Biochemist: Which surface of the target, Holliday junction resolvase, does this minibinder cover? Here are the sequences.

Target: MNEYEFPNELEVDVERPAKEFAKKRGWFVVKLMRCDIDSMPDDLFHRRGVTMYIEFKRPGEQPSKKQRSRHRELRAHGIPVHVCDNLDTAYDLLA

Starting binder: QISSEELQKRLEEMIKGGASNEELVKEISKNVKDGNFIVEVELDDDEEAIEFVIKLHEALSQQ

In silico complex, binder last:
Amino acid sequence: MNEYEFPNELEVDVERPAKEFAKKRGWFVVKLMRCDIDSMPDDLFHRRGVTMYIEFKRPGEQPSKKQRSRHRELRAHGIPVHVCDNLDTAYDLLA
Amino acid sequence: QISSEELQKRLEEMIKGGASNEELVKEISKNVKDGNFIVEVELDDDEEAIEFVIKLHEALSQQ
């Protein structure tokens, strides 16, 4: 087997399969469509009283300072926020 | 029970008609179930987006 777990390095290439997996696993997914919002995580996931927000990143990429500040704000309101840069982590969170 | 496509269309119509975050959250909350929905919500700025997410989380957490 080759060494790649993510042959594509774009953020959308983690997000799109993760959302399709979430759909198969019974998650309700709300994607925020925005013109000028770089600081908000991309997708909210809900299933049976579990709600969490996921920031999708390129493999190895860290959230920006602005994103981290927004994550703290969301968490202060009791909203779980996860940063996810690979499909294996996404699958574990959404299993 | 409506389909994901019907909910998506309804939300898009509500946004075009000027619906508030509260109205959008209420509509989503009414239609959330066990299963298999992906919907997209178009929001114009950071403050509306964070308000929407906080309100949606509160509504969904009460179910």

Structural biologist: It covers the edge of a beta sheet and the adjoining face. The binder's strand pairs with target V29 to M33, its first two helices meet target F28, and its third helix lies across the sheet, reaching the target helix that bears R70, L74 and H77. All the structures and binding outcomes here are computational estimates, and none has been measured.

Biochemist: What does F37->M do in the binder's strand?

Structural biologist: It is computed to be favorable and is carried forward. Like phenylalanine, methionine rests against target F28 and pairs its backbone with V29, but it adds a backbone hydrogen bond to target W27. Its flexibility may help the strand settle.

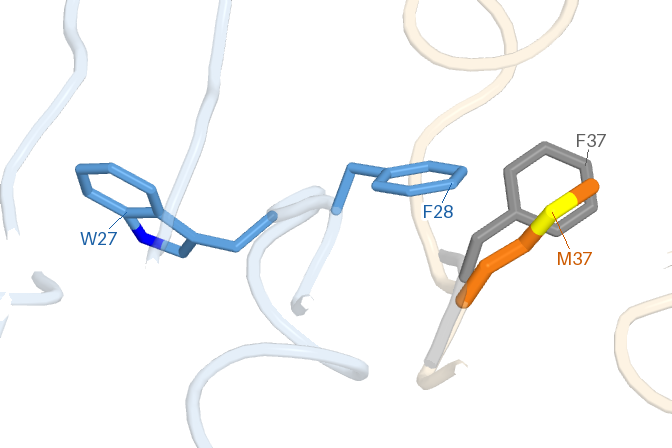
F37->M beside target W27 and F28, with the old side chain gray, the new one orange and target residues blue. The close-ups each come from a single predicted structure, whose polar contacts are dashed; only those that persist from model to model count as bonds in the text.

Biochemist: And E40->H, further along that strand?

Structural biologist: The computed effect is neutral, so E40 stays. Histidine lies against target K31 and M33 just as glutamate does, suggesting that a negative charge is unnecessary here.

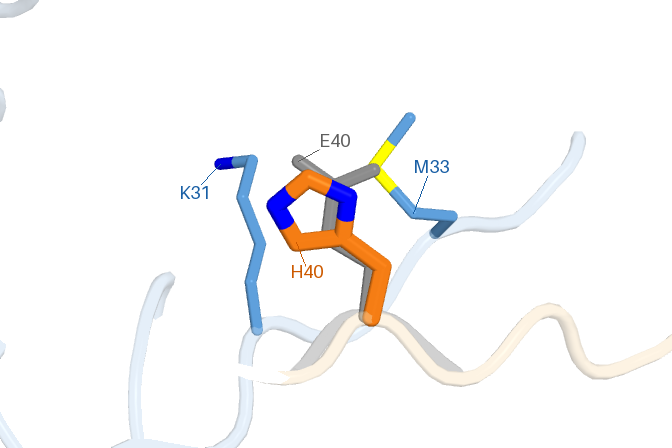
E40->H with target K31 and M33.

Biochemist: What about I50->M with H57->Y, in the third helix?

Structural biologist: This mutant is computed to be favorable and becomes the best design so far. M50 keeps isoleucine's contacts with target M40, E73 and L74 and also reaches R70. Y57 adds target P80 to histidine's T51 and I79. Both longer side chains may cover the surface better, but their contributions can't be separated.

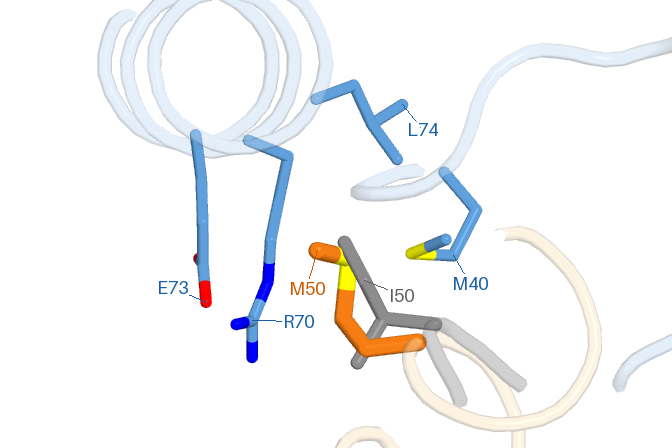
I50->M among target M40, R70, E73 and L74.

Biochemist: How does N31->G fare in the second helix?

Structural biologist: It is computed to be unfavorable and is dropped. Either residue only grazes target F28. Binder M37 loses its hydrogen bond to target W27, though that need not be the cause, and the local contacts explain little.

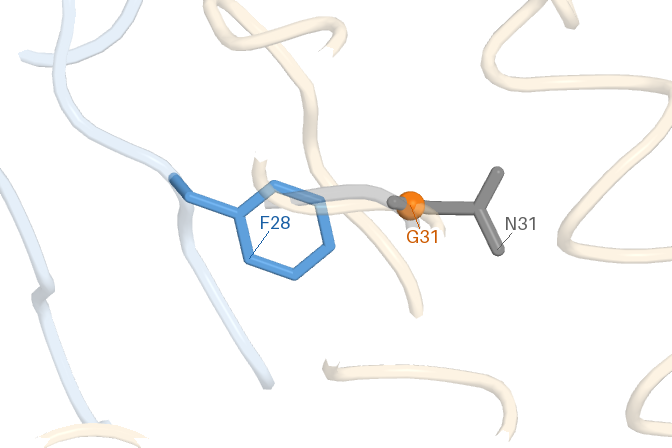
N31->G near target F28.

Biochemist: What happens with E40->A in the strand and I54->A in the third helix?

Structural biologist: Together they are computed to be strongly unfavorable. Position 40 keeps target M33 but loses K31, while position 54 keeps target H77 but loses I79. Farther away, binder L7 and V32 part from target F28 and H46, respectively. Alanine may leave too little side chain for packing at either site or both.

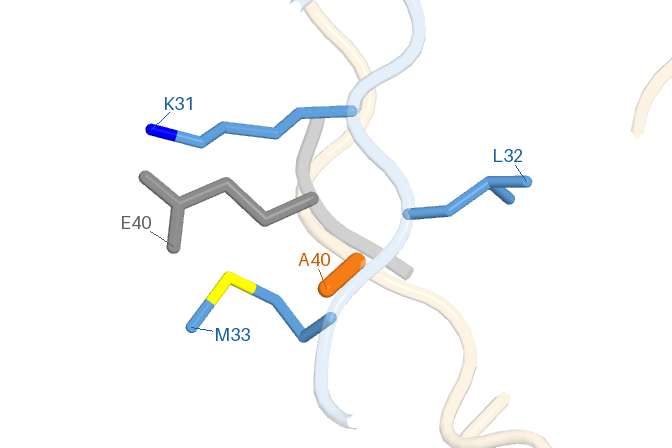
E40->A alongside target K31, L32 and M33.

Biochemist: Take S4->E in the first helix, with D46->E and V53->R in the third.

Structural biologist: That combination is computed to be favorable, making it the best design so far. S4 has no steady contact, whereas E4 forms a salt bridge with target K23. Position 46 trades salt bridges to target K66 and R70, and contacts with I37 and S39, for a bridge to R34.

R53 keeps valine's contacts with target Y53 and L74, gives up L32 and M40, and pairs with target D42, though it sits near the positive R34 and R70. Binder A49 and M50 also leave target M40. The new charge pairs may outweigh the lost packing, but no single substitution can take the credit.

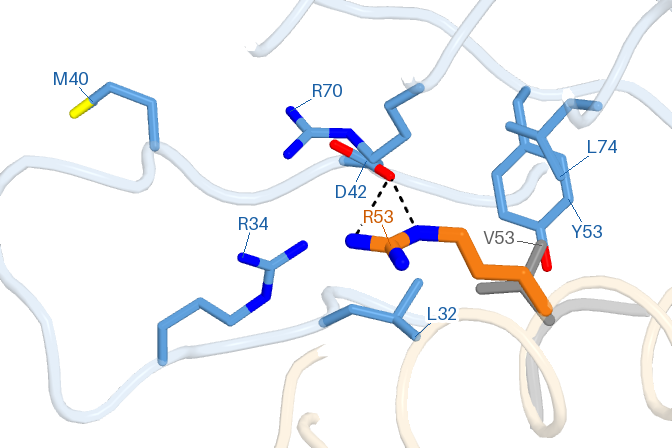
V53->R amid target L32, R34, M40, D42, Y53, R70 and L74.

Biochemist: What does N31->G do on this background?

Structural biologist: Here it is computed to be neutral, and N31 stays. Contact with target F28 remains marginal. The bond from binder M37 to target W27 disappears again, so that loss alone is a poor explanation for the earlier penalty.

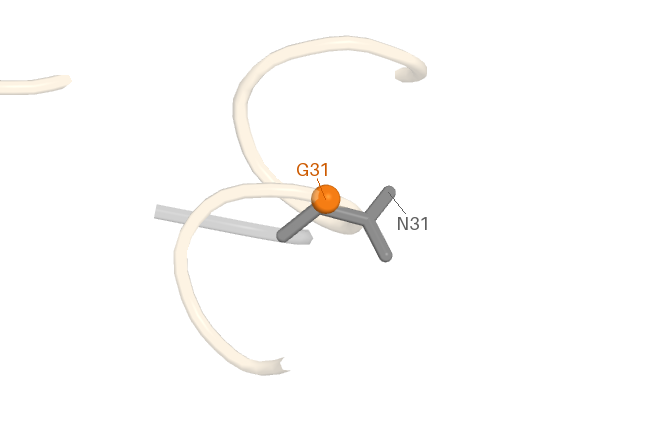
The N31->G site on the binder.

Biochemist: How about I28->Q and V32->L in the second helix, plus I38->F in the strand?

Structural biologist: The mutant is computed to be strongly unfavorable, and it can't be placed reliably on the target. Beforehand, I28 and V32 both meet target F28, and I38 touches target K19, K23 and V29. Added polarity or bulk could disrupt those patches, but there are no trustworthy new contacts to check.

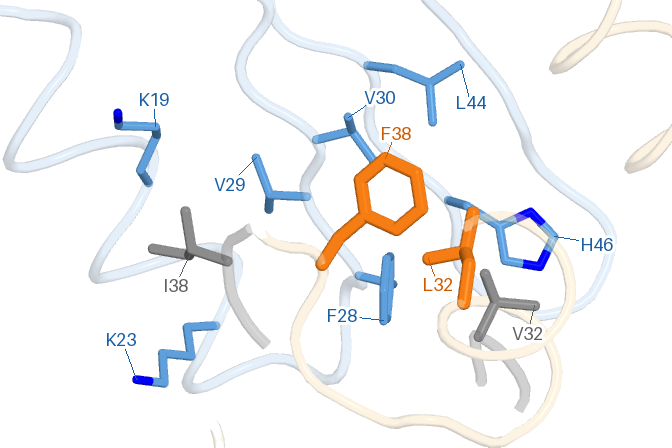
I38->F and V32->L overlaid on the earlier design's pose, near target K19, K23, F28, V29 and H46.

Biochemist: And M37->W in the strand?

Structural biologist: Tryptophan is computed to be highly unfavorable, so M37 stays. Contacts with target F28 and V29 survive, but the W27 hydrogen bond goes, and binder R53 loses target R70 and L74. Since phenylalanine also trails methionine, a rigid aromatic side chain may fit this site poorly.

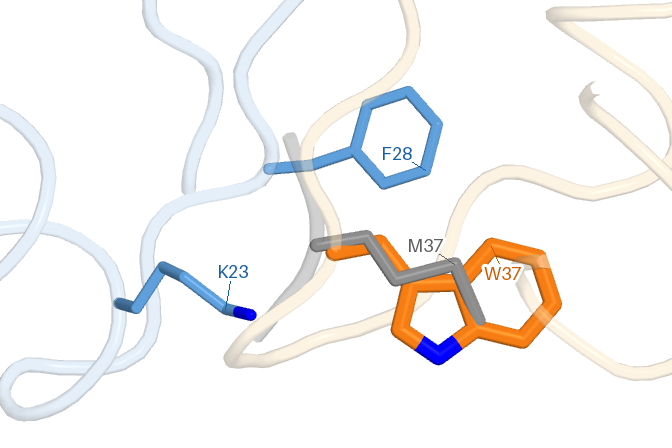
M37->W with target K23 and F28.

Biochemist: What about N36->P, in the loop before the strand?

Structural biologist: It is computed to be neutral and isn't kept. Asparagine hydrogen-bonds to the backbone of target K23 and W27. Proline, which can't donate hydrogen bonds, leans on target K23 and G26 instead, and binder M37 loses its W27 bond too. The packing may compensate.

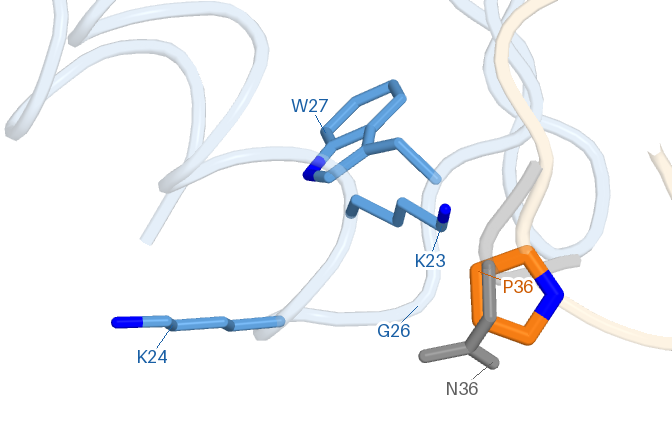
N36->P beside target K23, K24, G26 and W27.

Biochemist: Suppose G35->F in that loop comes with M37->Q and M50->L.

Structural biologist: The computed result is strongly unfavorable, with no dependable binding arrangement. In the best design so far, G35 skims target G26 to F28, M37 lies against target F28, and M50 meets target R70, E73 and L74. Lost loop flexibility, added polarity or shorter reach could each matter.

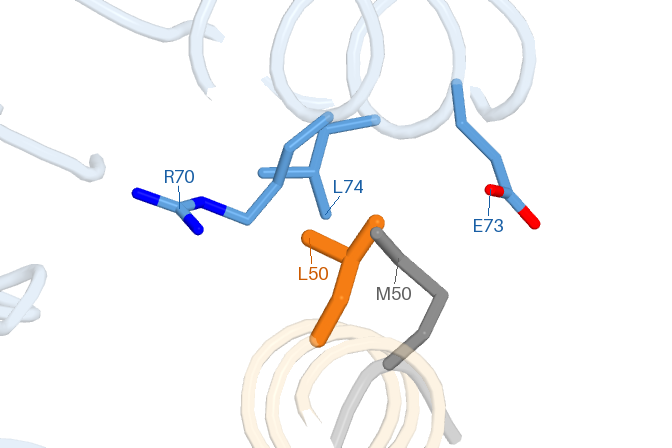
M50->L superimposed on the earlier design's pose, with target R70, E73 and L74.

Biochemist: What comes of combining I28->L, V32->A and N36->P?

Structural biologist: They are computed to make no appreciable difference, and none is retained. L28 keeps target F28 and adds V30, while A32 keeps F28 but loses target H46. P36 again swaps hydrogen bonds for packing. The second helix seems to accept some variation among nonpolar side chains.

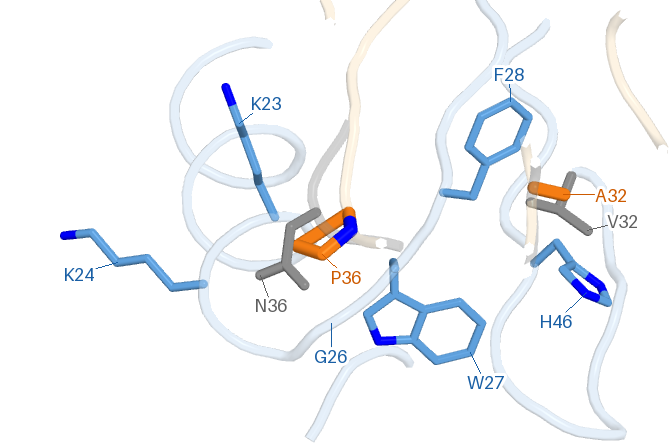
N36->P and V32->A near target K23, G26, W27, F28 and H46.

Biochemist: And V32->A with L60->Q, near the binder's C terminus?

Structural biologist: This pair is computed to be unfavorable. A32 again loses target H46, and Q60 keeps H46 but loses leucine's contact with target L44. A polar amide is plausibly a poor partner for that nonpolar side chain, although this mutant alone doesn't isolate it.

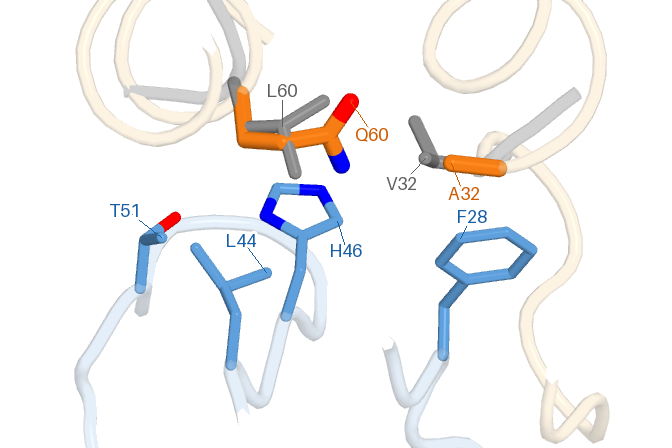
L60->Q and V32->A with target F28, L44, H46 and T51.

Biochemist: How do N36->D, V41->M and A49->L fare, spanning loop, strand and third helix?

Structural biologist: They are computed to be unfavorable. D36 loses the hydrogen bond to target K23. M41 retains backbone pairing with target K31 and M33 and gains L32, while L49 presses on target R34, which alanine scarcely reaches. The added packing brings no net benefit, and the contacts don't identify a culprit.

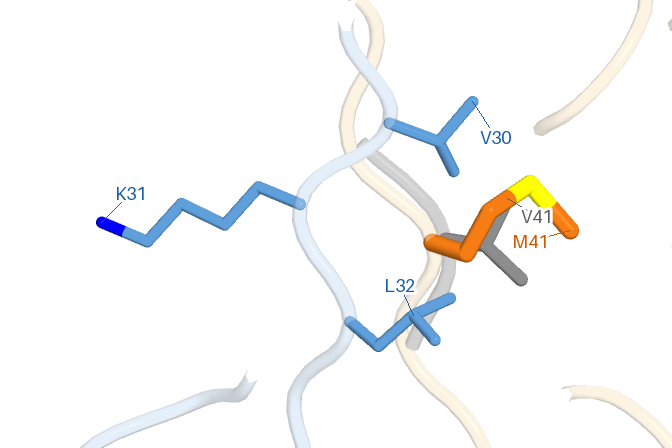
V41->M next to target V30, K31 and L32.

Biochemist: What if N36->P accompanies E40->T?

Structural biologist: That is computed to be neutral, leaving the best design so far unchanged. Proline makes the same exchange as before, and threonine preserves glutamate's contacts with target K31 and M33. As with histidine, reaching both may matter more than charge.

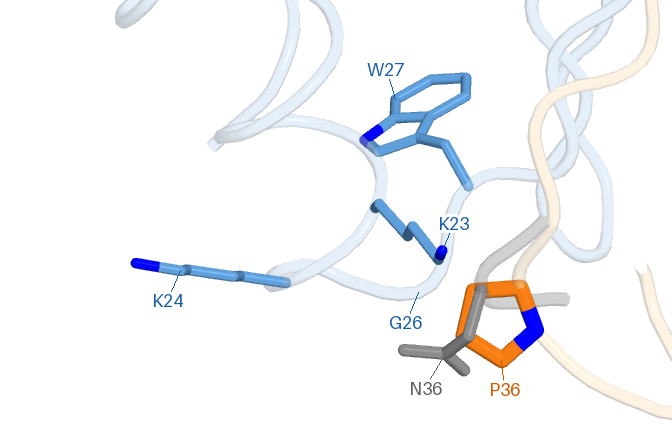
N36->P with target K23, K24, G26 and W27.

Biochemist: Consider V32->M, V39->R and E46->P.

Structural biologist: This mutant is computed to be very unfavorable, and its position on the target is uncertain. V39 normally contacts target F28 and V30 within the paired strand, where a long, charged arginine may fit badly. Proline also can't make E46's salt bridge to target R34, and M32 adds bulk near target F28, so the cause is unresolved.

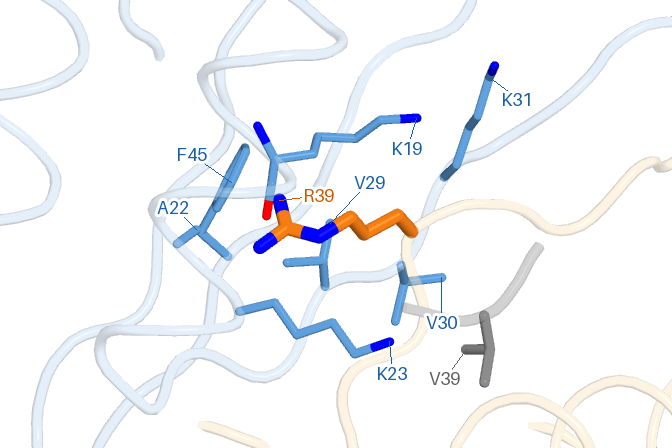
V39->R laid onto the earlier design's pose, near target K19, A22, K23, V29, V30, K31 and F45.

Biochemist: What does V32->A do by itself?

Structural biologist: Alone it is computed to be neutral, and V32 stays. Alanine holds on to target F28 and loses H46 without evident cost. That points to L60->Q as the likely liability in the earlier pair.

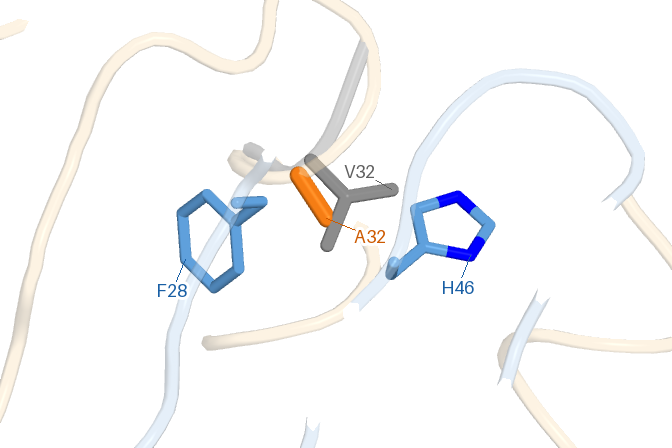
V32->A beside target F28 and H46.

Biochemist: And R53->A with Y57->H, in the third helix?

Structural biologist: The computed outcome is neutral, so neither is adopted. A53 keeps target Y53 but loses the D42 salt bridge, the R70 and L74 contacts, and the nearby like charges. H57 retains tyrosine's partners and hydrogen-bonds to the backbone of target T51. Binder E46 gains a bridge to target R70, so gains and losses may cancel.

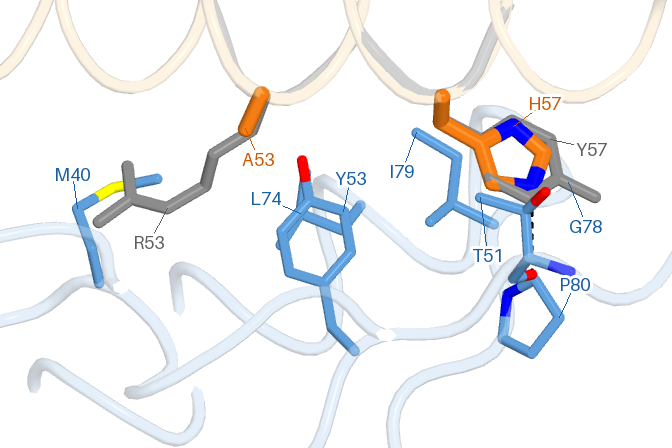
R53->A and Y57->H among target M40, T51, Y53, L74, I79 and P80.

Biochemist: What about E42->H in the strand with L56->Y in the third helix?

Structural biologist: They are computed to be strongly unfavorable. H42 keeps target M33 and adds R34 and C35, while Y56 touches target V30 and L44 as leucine does. Binder N36 loses its bond to target K23, and R53 its packing against target R70. Tyrosine might crowd the sheet face, or histidine might suit the basic neighborhood less than glutamate, but the contacts don't settle it.

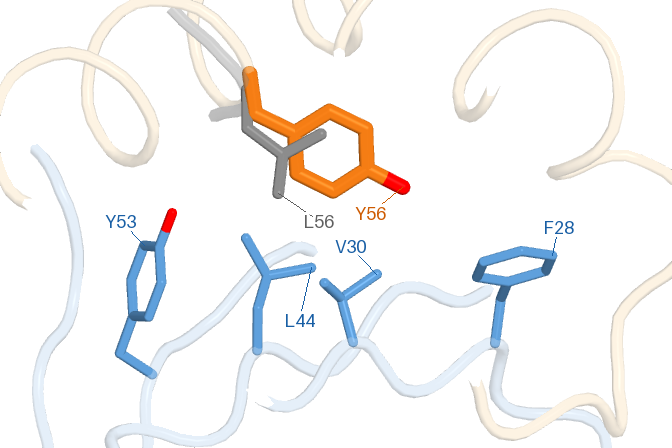
L56->Y with target F28, V30, L44 and Y53.

Biochemist: Which design comes out best overall?

Structural biologist: The one carrying S4->E, F37->M, D46->E, I50->M, V53->R and H57->Y. It is computed to be far more favorable than the start, with a confidently predicted interface.

Its sequence is: QISEEELQKRLEEMIKGGASNEELVKEISKNVKDGNMIVEVELDDEEEAMEFRIKLYEALSQQ

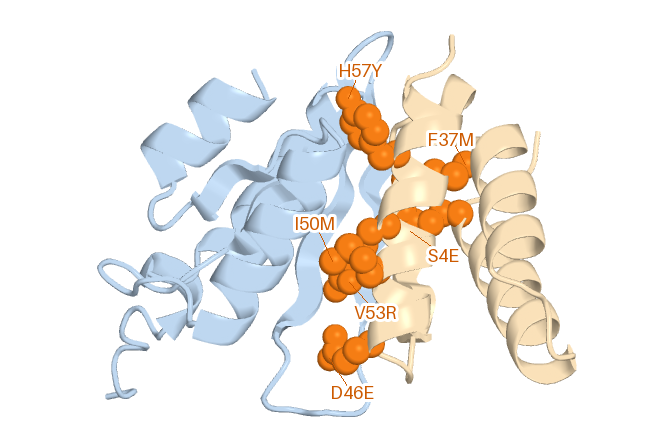
The whole final complex, with the target pale blue, the binder pale orange and side chains that differ from the start as orange spheres.

Biochemist: So what does this target want from a binder?

Structural biologist: The predictions favor a strand whose backbone pairs with the target's sheet edge through binder positions 37, 39, 41 and 43, with methionine preferred over phenylalanine or tryptophan at 37. Around it they favor nonpolar packing: binder L7, I28, V32 and V39 against target F28, L56 and L60 against target L44, and M50, I54 and Y57 along target R70 to P80. Binder E4, E46 and R53, pairing with target K23, R34 and D42, are favored as a group, although R53 and Y57 can be replaced together without clear loss.

Position 32 tolerates alanine, 36 proline, and 40 histidine or threonine. The predictions argue against glutamine at 60 and against trimming 40 and 54 to alanine together. More tentatively, because those substitutions come in groups, they discourage polar side chains at 28 or 39 and bulky aromatics at 38 or 56.